Client: The target is a PilZ domain-containing protein from Candidatus Aminicenantes bacterium.

Target sequence: MNYDKEFNDLPRMIAGDRVFNLPLPTLVEGETPDGQSFQEKTVLNYISHQGAVFQLKSPVTIGTRLRLAIDLPKALAEDKNLKLIIRGQVILVERLVNRKNRQRVTMRFESKYFIKEKV

Starting minibinder: NPPNPLYYQLFLFLIELMRAAMNGNIEPGIELDSDDDDDSYYYDYDDDDDDDDDESGFSILYRIIFKLYLILQ

This is the structural model for those sequences.
């Protein structure tokens, strides 16, 4: 099976108009298929207004609901930490053959997002 | 040397996010970080009349975009 061919289709699955390479630190929260809650820090690969692509070690399946807390740069938050909070569902999971127990996850956003300020 | 490319990409992304929200495809909102304060999620229906929650997620997003614009000048 040629994963590179399917991998090249990922931006099309989440892209509206544009896909951005924003390697921002992101906390991912969700549940494994076994029902265990997890919190995992990662770095975004790609994001659009419709979805995101990132890597996880925690197991997930298509349909898993995830919550992202994306750290915005400090220059935007003089006295505060700014986080973009987005929820969505996994629409694609790809096993990474060159990485130990890592998966590339494509997530489609729900119709809501949030920005959190924290002093 | 170019301006911070992360800020420029973030600016463009947030513009697209704002445009999607203006078209009704996404509803901006404010949610407290679950690490700090799960009980404060009581904001949905009843407590609107209580407080100085004066600022929508839409307003916060606009301020961030404008600040990015100023930084990129």
């Amino acid at each position: 099976m040629n994963y590179d061919k399917e991998f090249n289709d990922l931006p099309r699955m989440i892209a509206g108009d544009r896909v951005f390479n924003l390697p921002l630190p992101t906390l991912v929260e969700g549940e494994t298929p076994d029902g265990q809650s997890f919190q995992e820090k990662t770095v975004l690969n790609y994001i659009s207004h419709q979805g995101a692509v990132f890597q996880l070690k925690s197991p997930v399946t298509i349909g898993t609901r995830l919550r992202l807390a994306i750290d915005l740069p400090k220059a935007l938050a003089e006295d505060k930490n700014l986080k973009l909070i987005i929820r969505g569902q996994v629409i694609l999971v790809e096993r990474l053959v060159n990485r130990k127990n890592r998966q590339r996850v494509t997530m489609r956003f729900e119709s809501k997002y949030f920005i959190k300020e924290k002093v | 040397n170019p301006p911070n490319p992360l800020y420029y990409q973030l600016f463009l992304f947030l513009i697209e996010l704002m445009r999607a929200a203006m078209n009704g495809n996404i509803e901006p909102g404010i949610e407290l970080d679950s690490d700090d304060d799960d009980d404060s999620y009581y904001y949905d229906y009843d407590d609107d009349d209580d407080d100085d929650d004066d600022e929508s997620g839409f307003s916060i997003l606009y301020r961030i975009i404008f600040k990015l614009y100023l930084i990129l000048q």

All structures and outcomes here are computed predictions, with no binding measurements behind them. What does I30L+I60L do to the binder?

Consultant: The predicted effect is about neutral, so the starting design remains the incumbent. Position 30, on the binder's strand, only grazes the target with either side chain. In helix 2, L60 keeps isoleucine's contact with target I115 and also reaches E117. Both changes preserve size and hydrophobicity, which may be why they matter little.

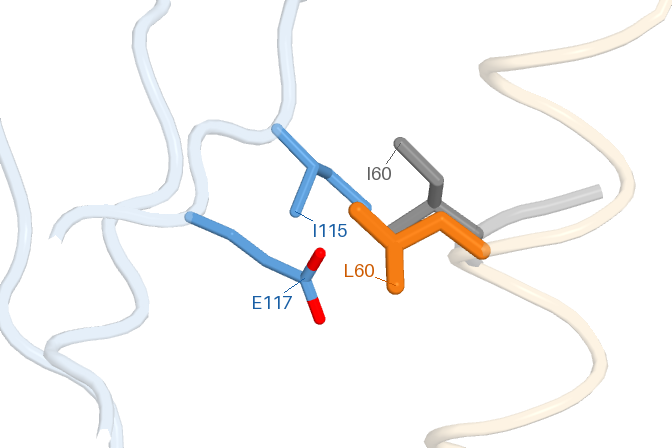
I60L is shown beside target I115 and E117, with the old side chain gray, the new one orange and target residues blue. Only one of the repeated predictions is pictured each time, with dashes for its possible hydrogen bonds; the text follows the consensus of the predictions, so the two can differ.

Client: What about A20E+I60M?

Consultant: This variant is a better predicted binder and becomes the incumbent. In helix 1, E20 lies against target H49 as alanine did, and M60 still rests on target I115. Glutamate may offer the histidine a polar partner, and flexible methionine may fit more easily, but the unchanged contacts don't reveal which change helps.

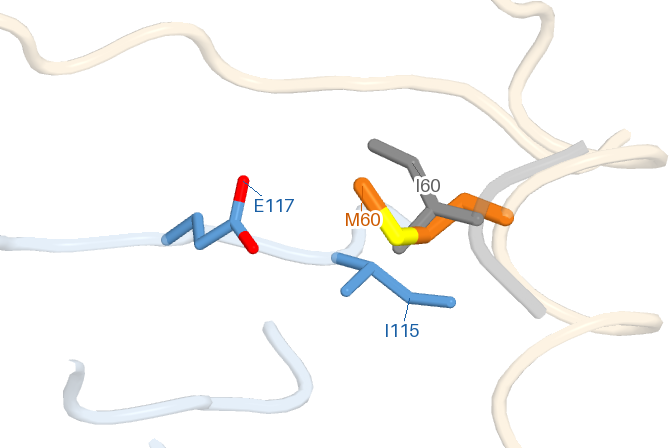
I60M is shown with target I115 and E117.

Client: How does L12I+L17Q+I64T compare?

Consultant: It is strongly disfavored by the calculation. Binder I12 keeps target F20 and adds R18, while Q17 puts a polar amide against target Y113. In helix 2, I64 nestled among target L72, L82 and I115, which the smaller threonine only skims. Binder P28 and L61 also lose Y113. Making hydrophobic contact sites polar is a plausible cause, though no change is isolated.

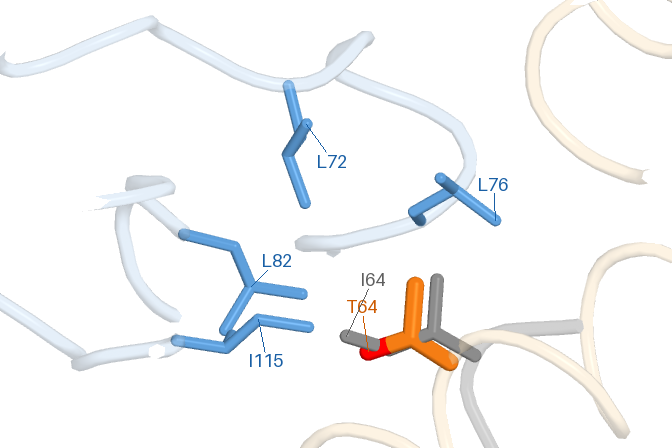
I64T appears among target L72, L76, L82 and I115.

Client: And F13V+R19W?

Consultant: The predicted effect is negative. Binder F13, in helix 1, spans target F20, L22, I47, S48 and L84, and valine no longer reaches L84. The binder settles differently, its L6 leaving target L22 and L24. Binder position 19 has no lasting contact either way, so losing the large ring seems the likelier cause.

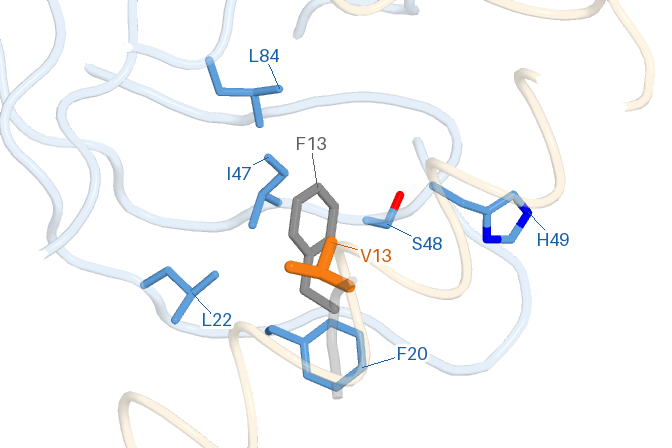
F13V is drawn with target F20, L22, I47, S48, H49 and L84.

Client: What happens with F13L+E16P+I71M?

Consultant: That gives a poorer predicted binder. L13 loses target L22 and L84, P16 trades target F20 for H49, and M71 gains firmer contact with target L76 as the binder repositions. Again a smaller residue at 13 seems to underfill its site, though proline may also distort helix 1, since it lacks a backbone hydrogen-bond donor.

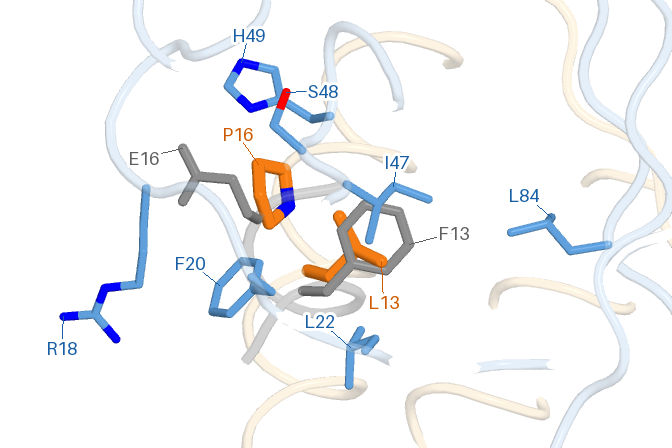
F13L and E16P are shown near target R18, F20, L22, I47, S48, H49 and L84.

Client: How does Y7F+E16R fare?

Consultant: The calculation has no real preference, and the incumbent stays. Binder F7 keeps target P73 and adds A75, suggesting that the tyrosine hydroxyl is dispensable. R16 leaves target F20 for H49 and forms a salt bridge with target D17, but the pair of changes brings no net gain.

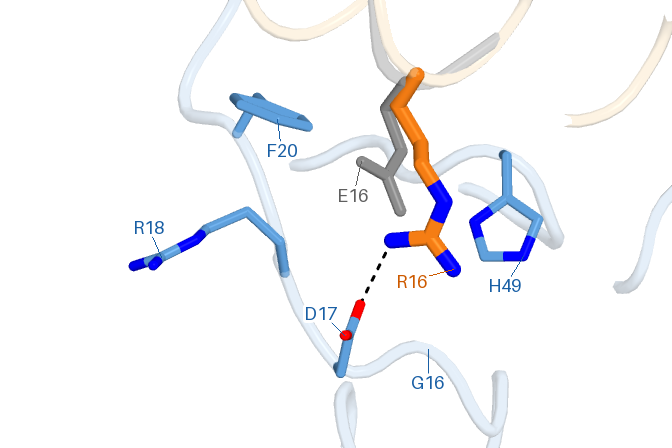
E16R appears with target G16, D17, R18, F20 and H49.

Client: What of L10I+I26T+K67H?

Consultant: Predicted binding is essentially unchanged, so these changes are dropped. Binder I10 retains target L22 and P73 and adds L24. In the loop before the strand, T26 keeps target Y113 but loses S111. H67 hydrogen-bonds to the target backbone at A75, where lysine used L76. Small gains and losses may cancel.

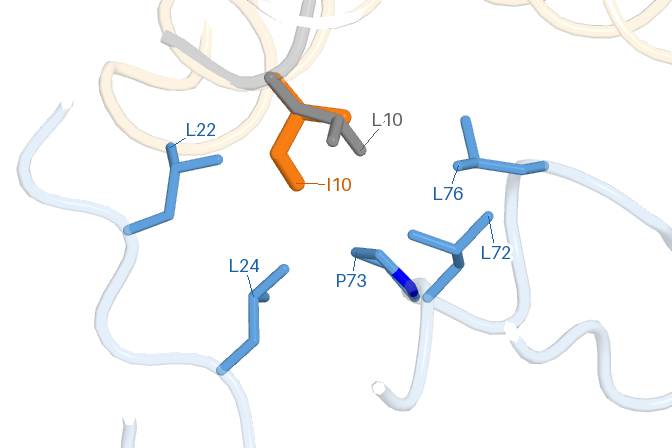
L10I is shown among target L22, L24, L72, P73 and L76.

Client: And L17I+G29F+D37E?

Consultant: The predicted effect is large and positive, making this the incumbent. Binder G29 was hydrogen-bonded, backbone to backbone, with target Y113. F29 keeps that bond, adds one to I115 and lies against target K112 and F114. Phenylalanine suits a strand better than flexible glycine, so it may steady the pairing while covering more surface. I17 adds target H49 to its Y113 contact, E37 makes no stable contact, and binder P28 and L61 lose Y113. G29F is the most suggestive change, but the credit cannot be separated.

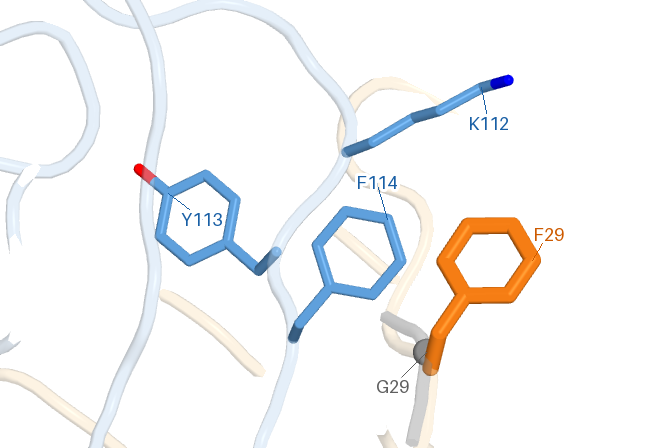
G29F is drawn beside target K112, Y113 and F114.

Client: What does Y7Q+I26H do?

Consultant: It makes a much poorer predicted binder. The ring of binder Y7 rested on target P73, whereas glutamine merely brushes A75. H26 gains hydrogen bonds to target Y113 and the H49 backbone, but binder Q9 loses its bond to target N21, and binder E31 its salt bridge to target R67. The new bonds apparently don't compensate for those losses.

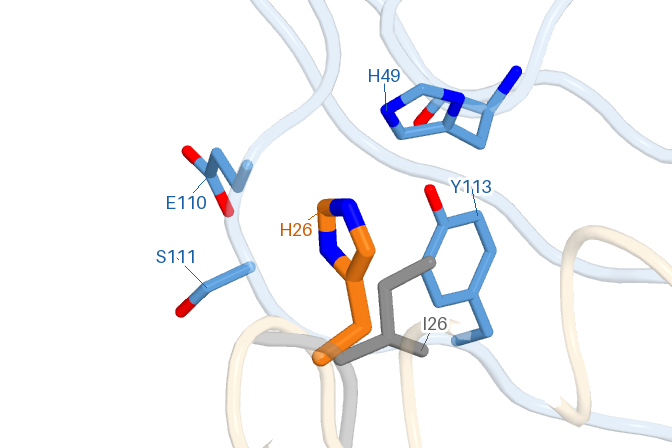
I26H appears with target H49, E110, S111 and Y113.

Client: How about L12G+N25K?

Consultant: The calculation disfavors it heavily. Glycine removes most of binder L12's contact with target F20, while loop position 25 stays at the fringe of target S111. Binder E16 moves against F20, but the strand loses its E27 contact with target K112 and its E31 bridge to target R67. Either change could be responsible on this evidence.

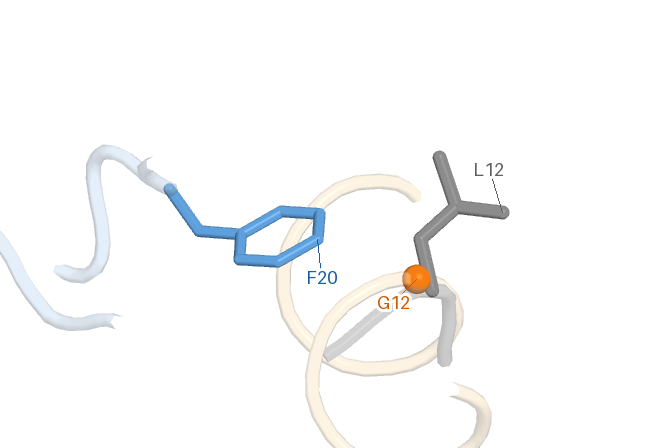
L12G is shown next to target F20.

Client: And D33E+Y41D?

Consultant: This one comes out level with the incumbent, which stays. Binder D33, in the loop after the strand, forms a salt bridge with target K116. The longer glutamate touches K116 and K118 without that bridge, so the bridge seems dispensable. Binder position 41 has no consistent partner on the target.

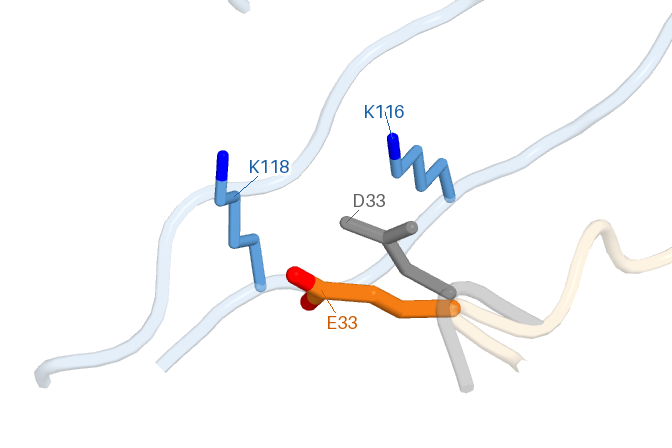
D33E is drawn with target K116 and K118.

Client: What is predicted for F11K+E20A+D33E?

Consultant: A strongly negative effect. The binder sits differently, with E33 now beside target N81 and K83. Binder E27 loses its backbone bonds to target S111 and Y113, and I26 also leaves Y113. A20 still meets target H49, and binder position 11 has no steady contact. Since D33E was tolerated earlier, suspicion falls on removing E20 or placing a charge at 11, which might disturb the binder's own fold.

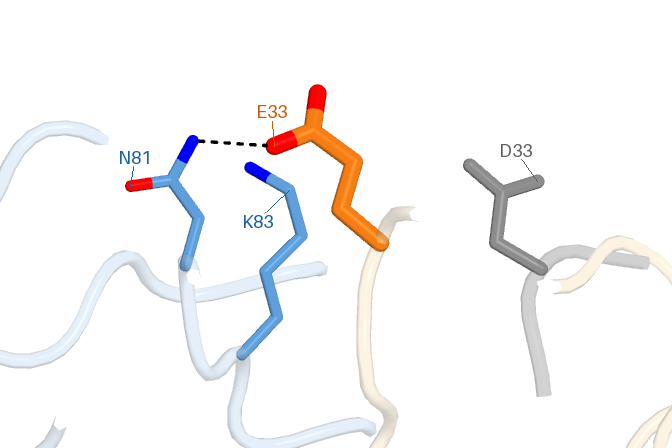
D33E is shown near target N81 and K83, with the old binder overlaid on the new pose.

Client: What about L12G+D33E?

Consultant: It is neither favored nor disfavored, and the incumbent holds. Binder G12 largely releases target F20, but E16 leans onto that ring, perhaps compensating. E33 moves the salt bridge from target K116 to K118. L12G can thus be tolerated, which points to N25K, or the combination, in the earlier loss.

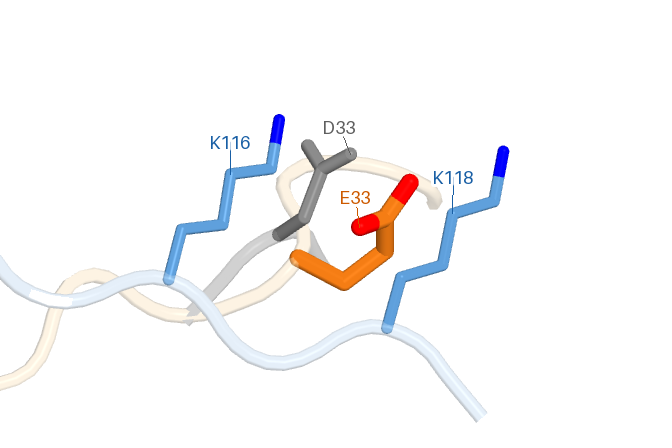
D33E appears beside target K116 and K118.

Client: And L12G+E16D?

Consultant: This variant is a poorer predicted binder. The G12 backbone hydrogen-bonds to target R18, and D16 keeps the salt bridge to R18 while exchanging target H49 for F20. These contacts don't clearly explain the decline. Glycine and aspartate both form helices less readily than the residues they replace, so together they may weaken helix 1.

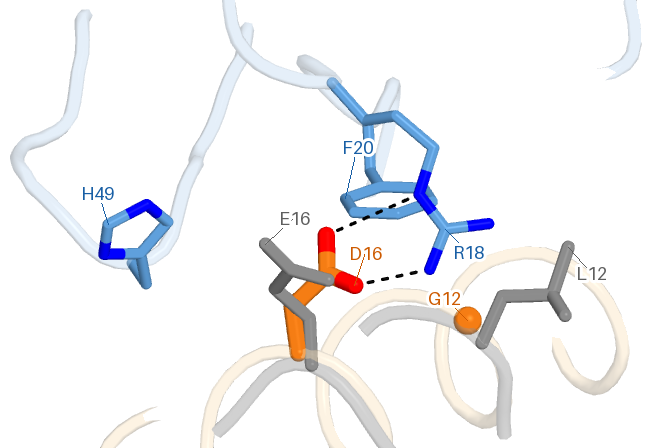
E16D and L12G are drawn with target R18, F20 and H49.

Client: How does L12G+D38H compare?

Consultant: The predicted effect is negligible, and neither change is kept. Once more binder E16 covers target F20 as position 12 withdraws, and binder L6 picks up target P23. Loop position 38 makes no lasting contact with either side chain.

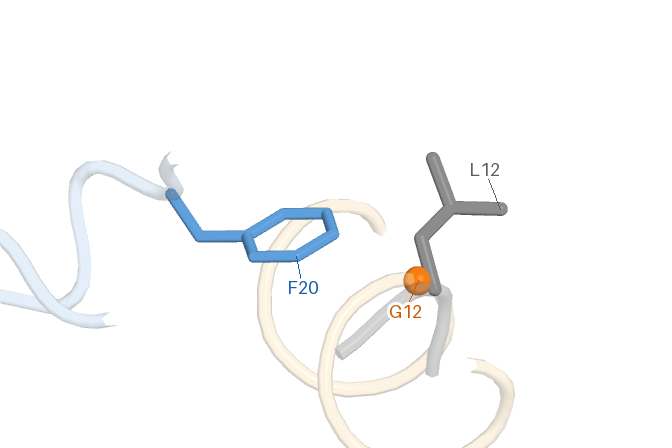
L12G appears alongside target F20.

Client: What happens with E16D+E27Q+D33E?

Consultant: It is sharply disfavored by the calculation. Binder D16 keeps its bridge to target R18 but loses H49. Q27 touches target Y113 but lacks glutamate's backbone bonds to S111 and Y113 and its contact with K112. The binder is displaced, bringing E33 to target N81 and K83. Disrupted strand pairing probably contributes, though backbone bonds don't require glutamate, so E27Q alone cannot be blamed.

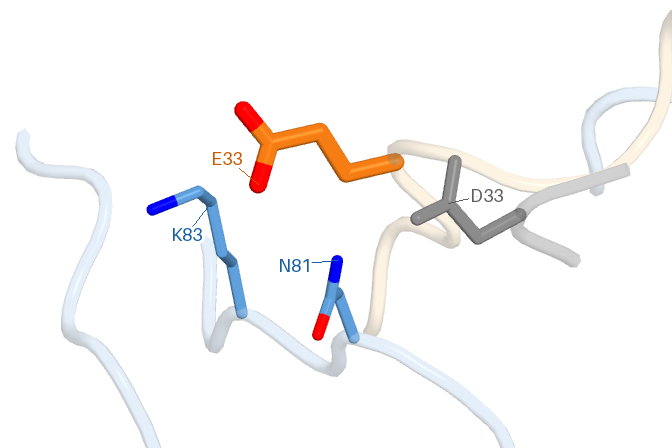
D33E is drawn with target N81 and K83, the old binder superimposed on the new pose.

Client: And E20L+I26V?

Consultant: Predicted binding is far poorer. L20 still meets target H49 but offers it no polar partner, and the shorter V26 scarcely reaches target Y113. Binder E27 loses its backbone bond to Y113, and binder E31 its bridge to target R67. Either change may loosen the nearby strand.

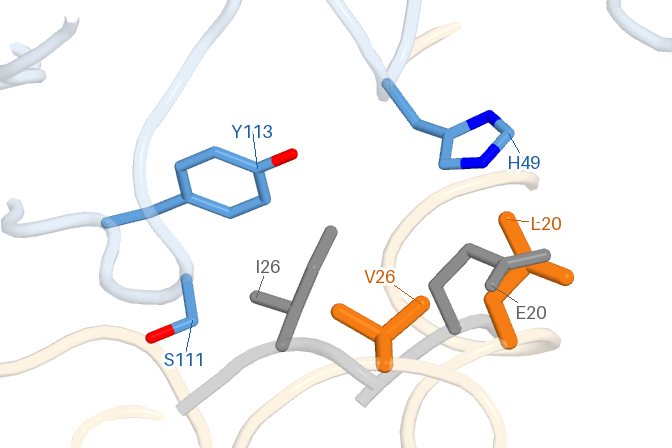
I26V and E20L are shown with target H49, S111 and Y113.

Client: Which design is best overall?

Consultant: The incumbent carrying L17I+A20E+G29F+D37E+I60M. It is a far better predicted binder than the start, with a confidently modelled interface.

Final sequence: NPPNPLYYQLFLFLIEIMREAMNGNIEPFIELDSDDEDDSYYYDYDDDDDDDDDESGFSMLYRIIFKLYLILQ

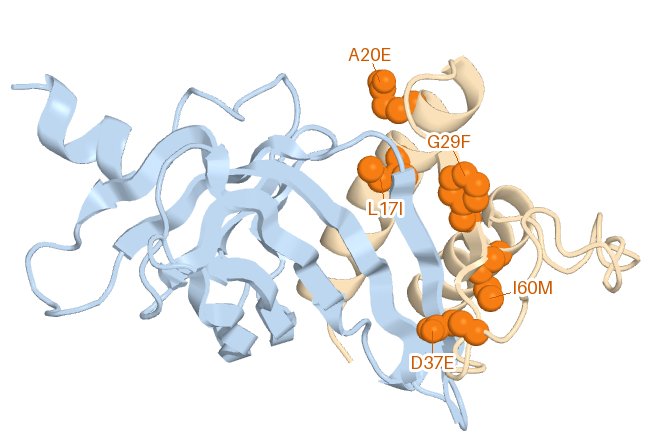
The whole final complex shows the target in pale blue, the binder in pale orange and side chains that differ from the start as orange spheres.

Client: What does this target want from a binder?

Consultant: The predictions favor hydrophobic contacts from both helices, plus a strand paired with the target's backbone at S111, Y113 and I115. Binder E27, F29 and E31 supply that pairing, with the ring at 29 covering target K112 and F114. Helix 1 does best with a large aromatic at 13, a ring at 7 against target P73, aliphatic residues at 10 and 17, and glutamate at 20 beside target H49. Helix 2 offers hydrophobic M60 and I64 to target I115. Because changes came in groups, these individual preferences are inferences.

The calculation disfavors variants that shrink binder position 13, make 17 and 64 polar, put proline or aspartate at 16 or lysine at 25, or replace E20. Positions 12 and 33 can vary in some combinations, and loop positions 38 and 41 appear tolerant. Most of the large predicted losses involve lost contacts along the binder's strand, so the predictions favor keeping it seated.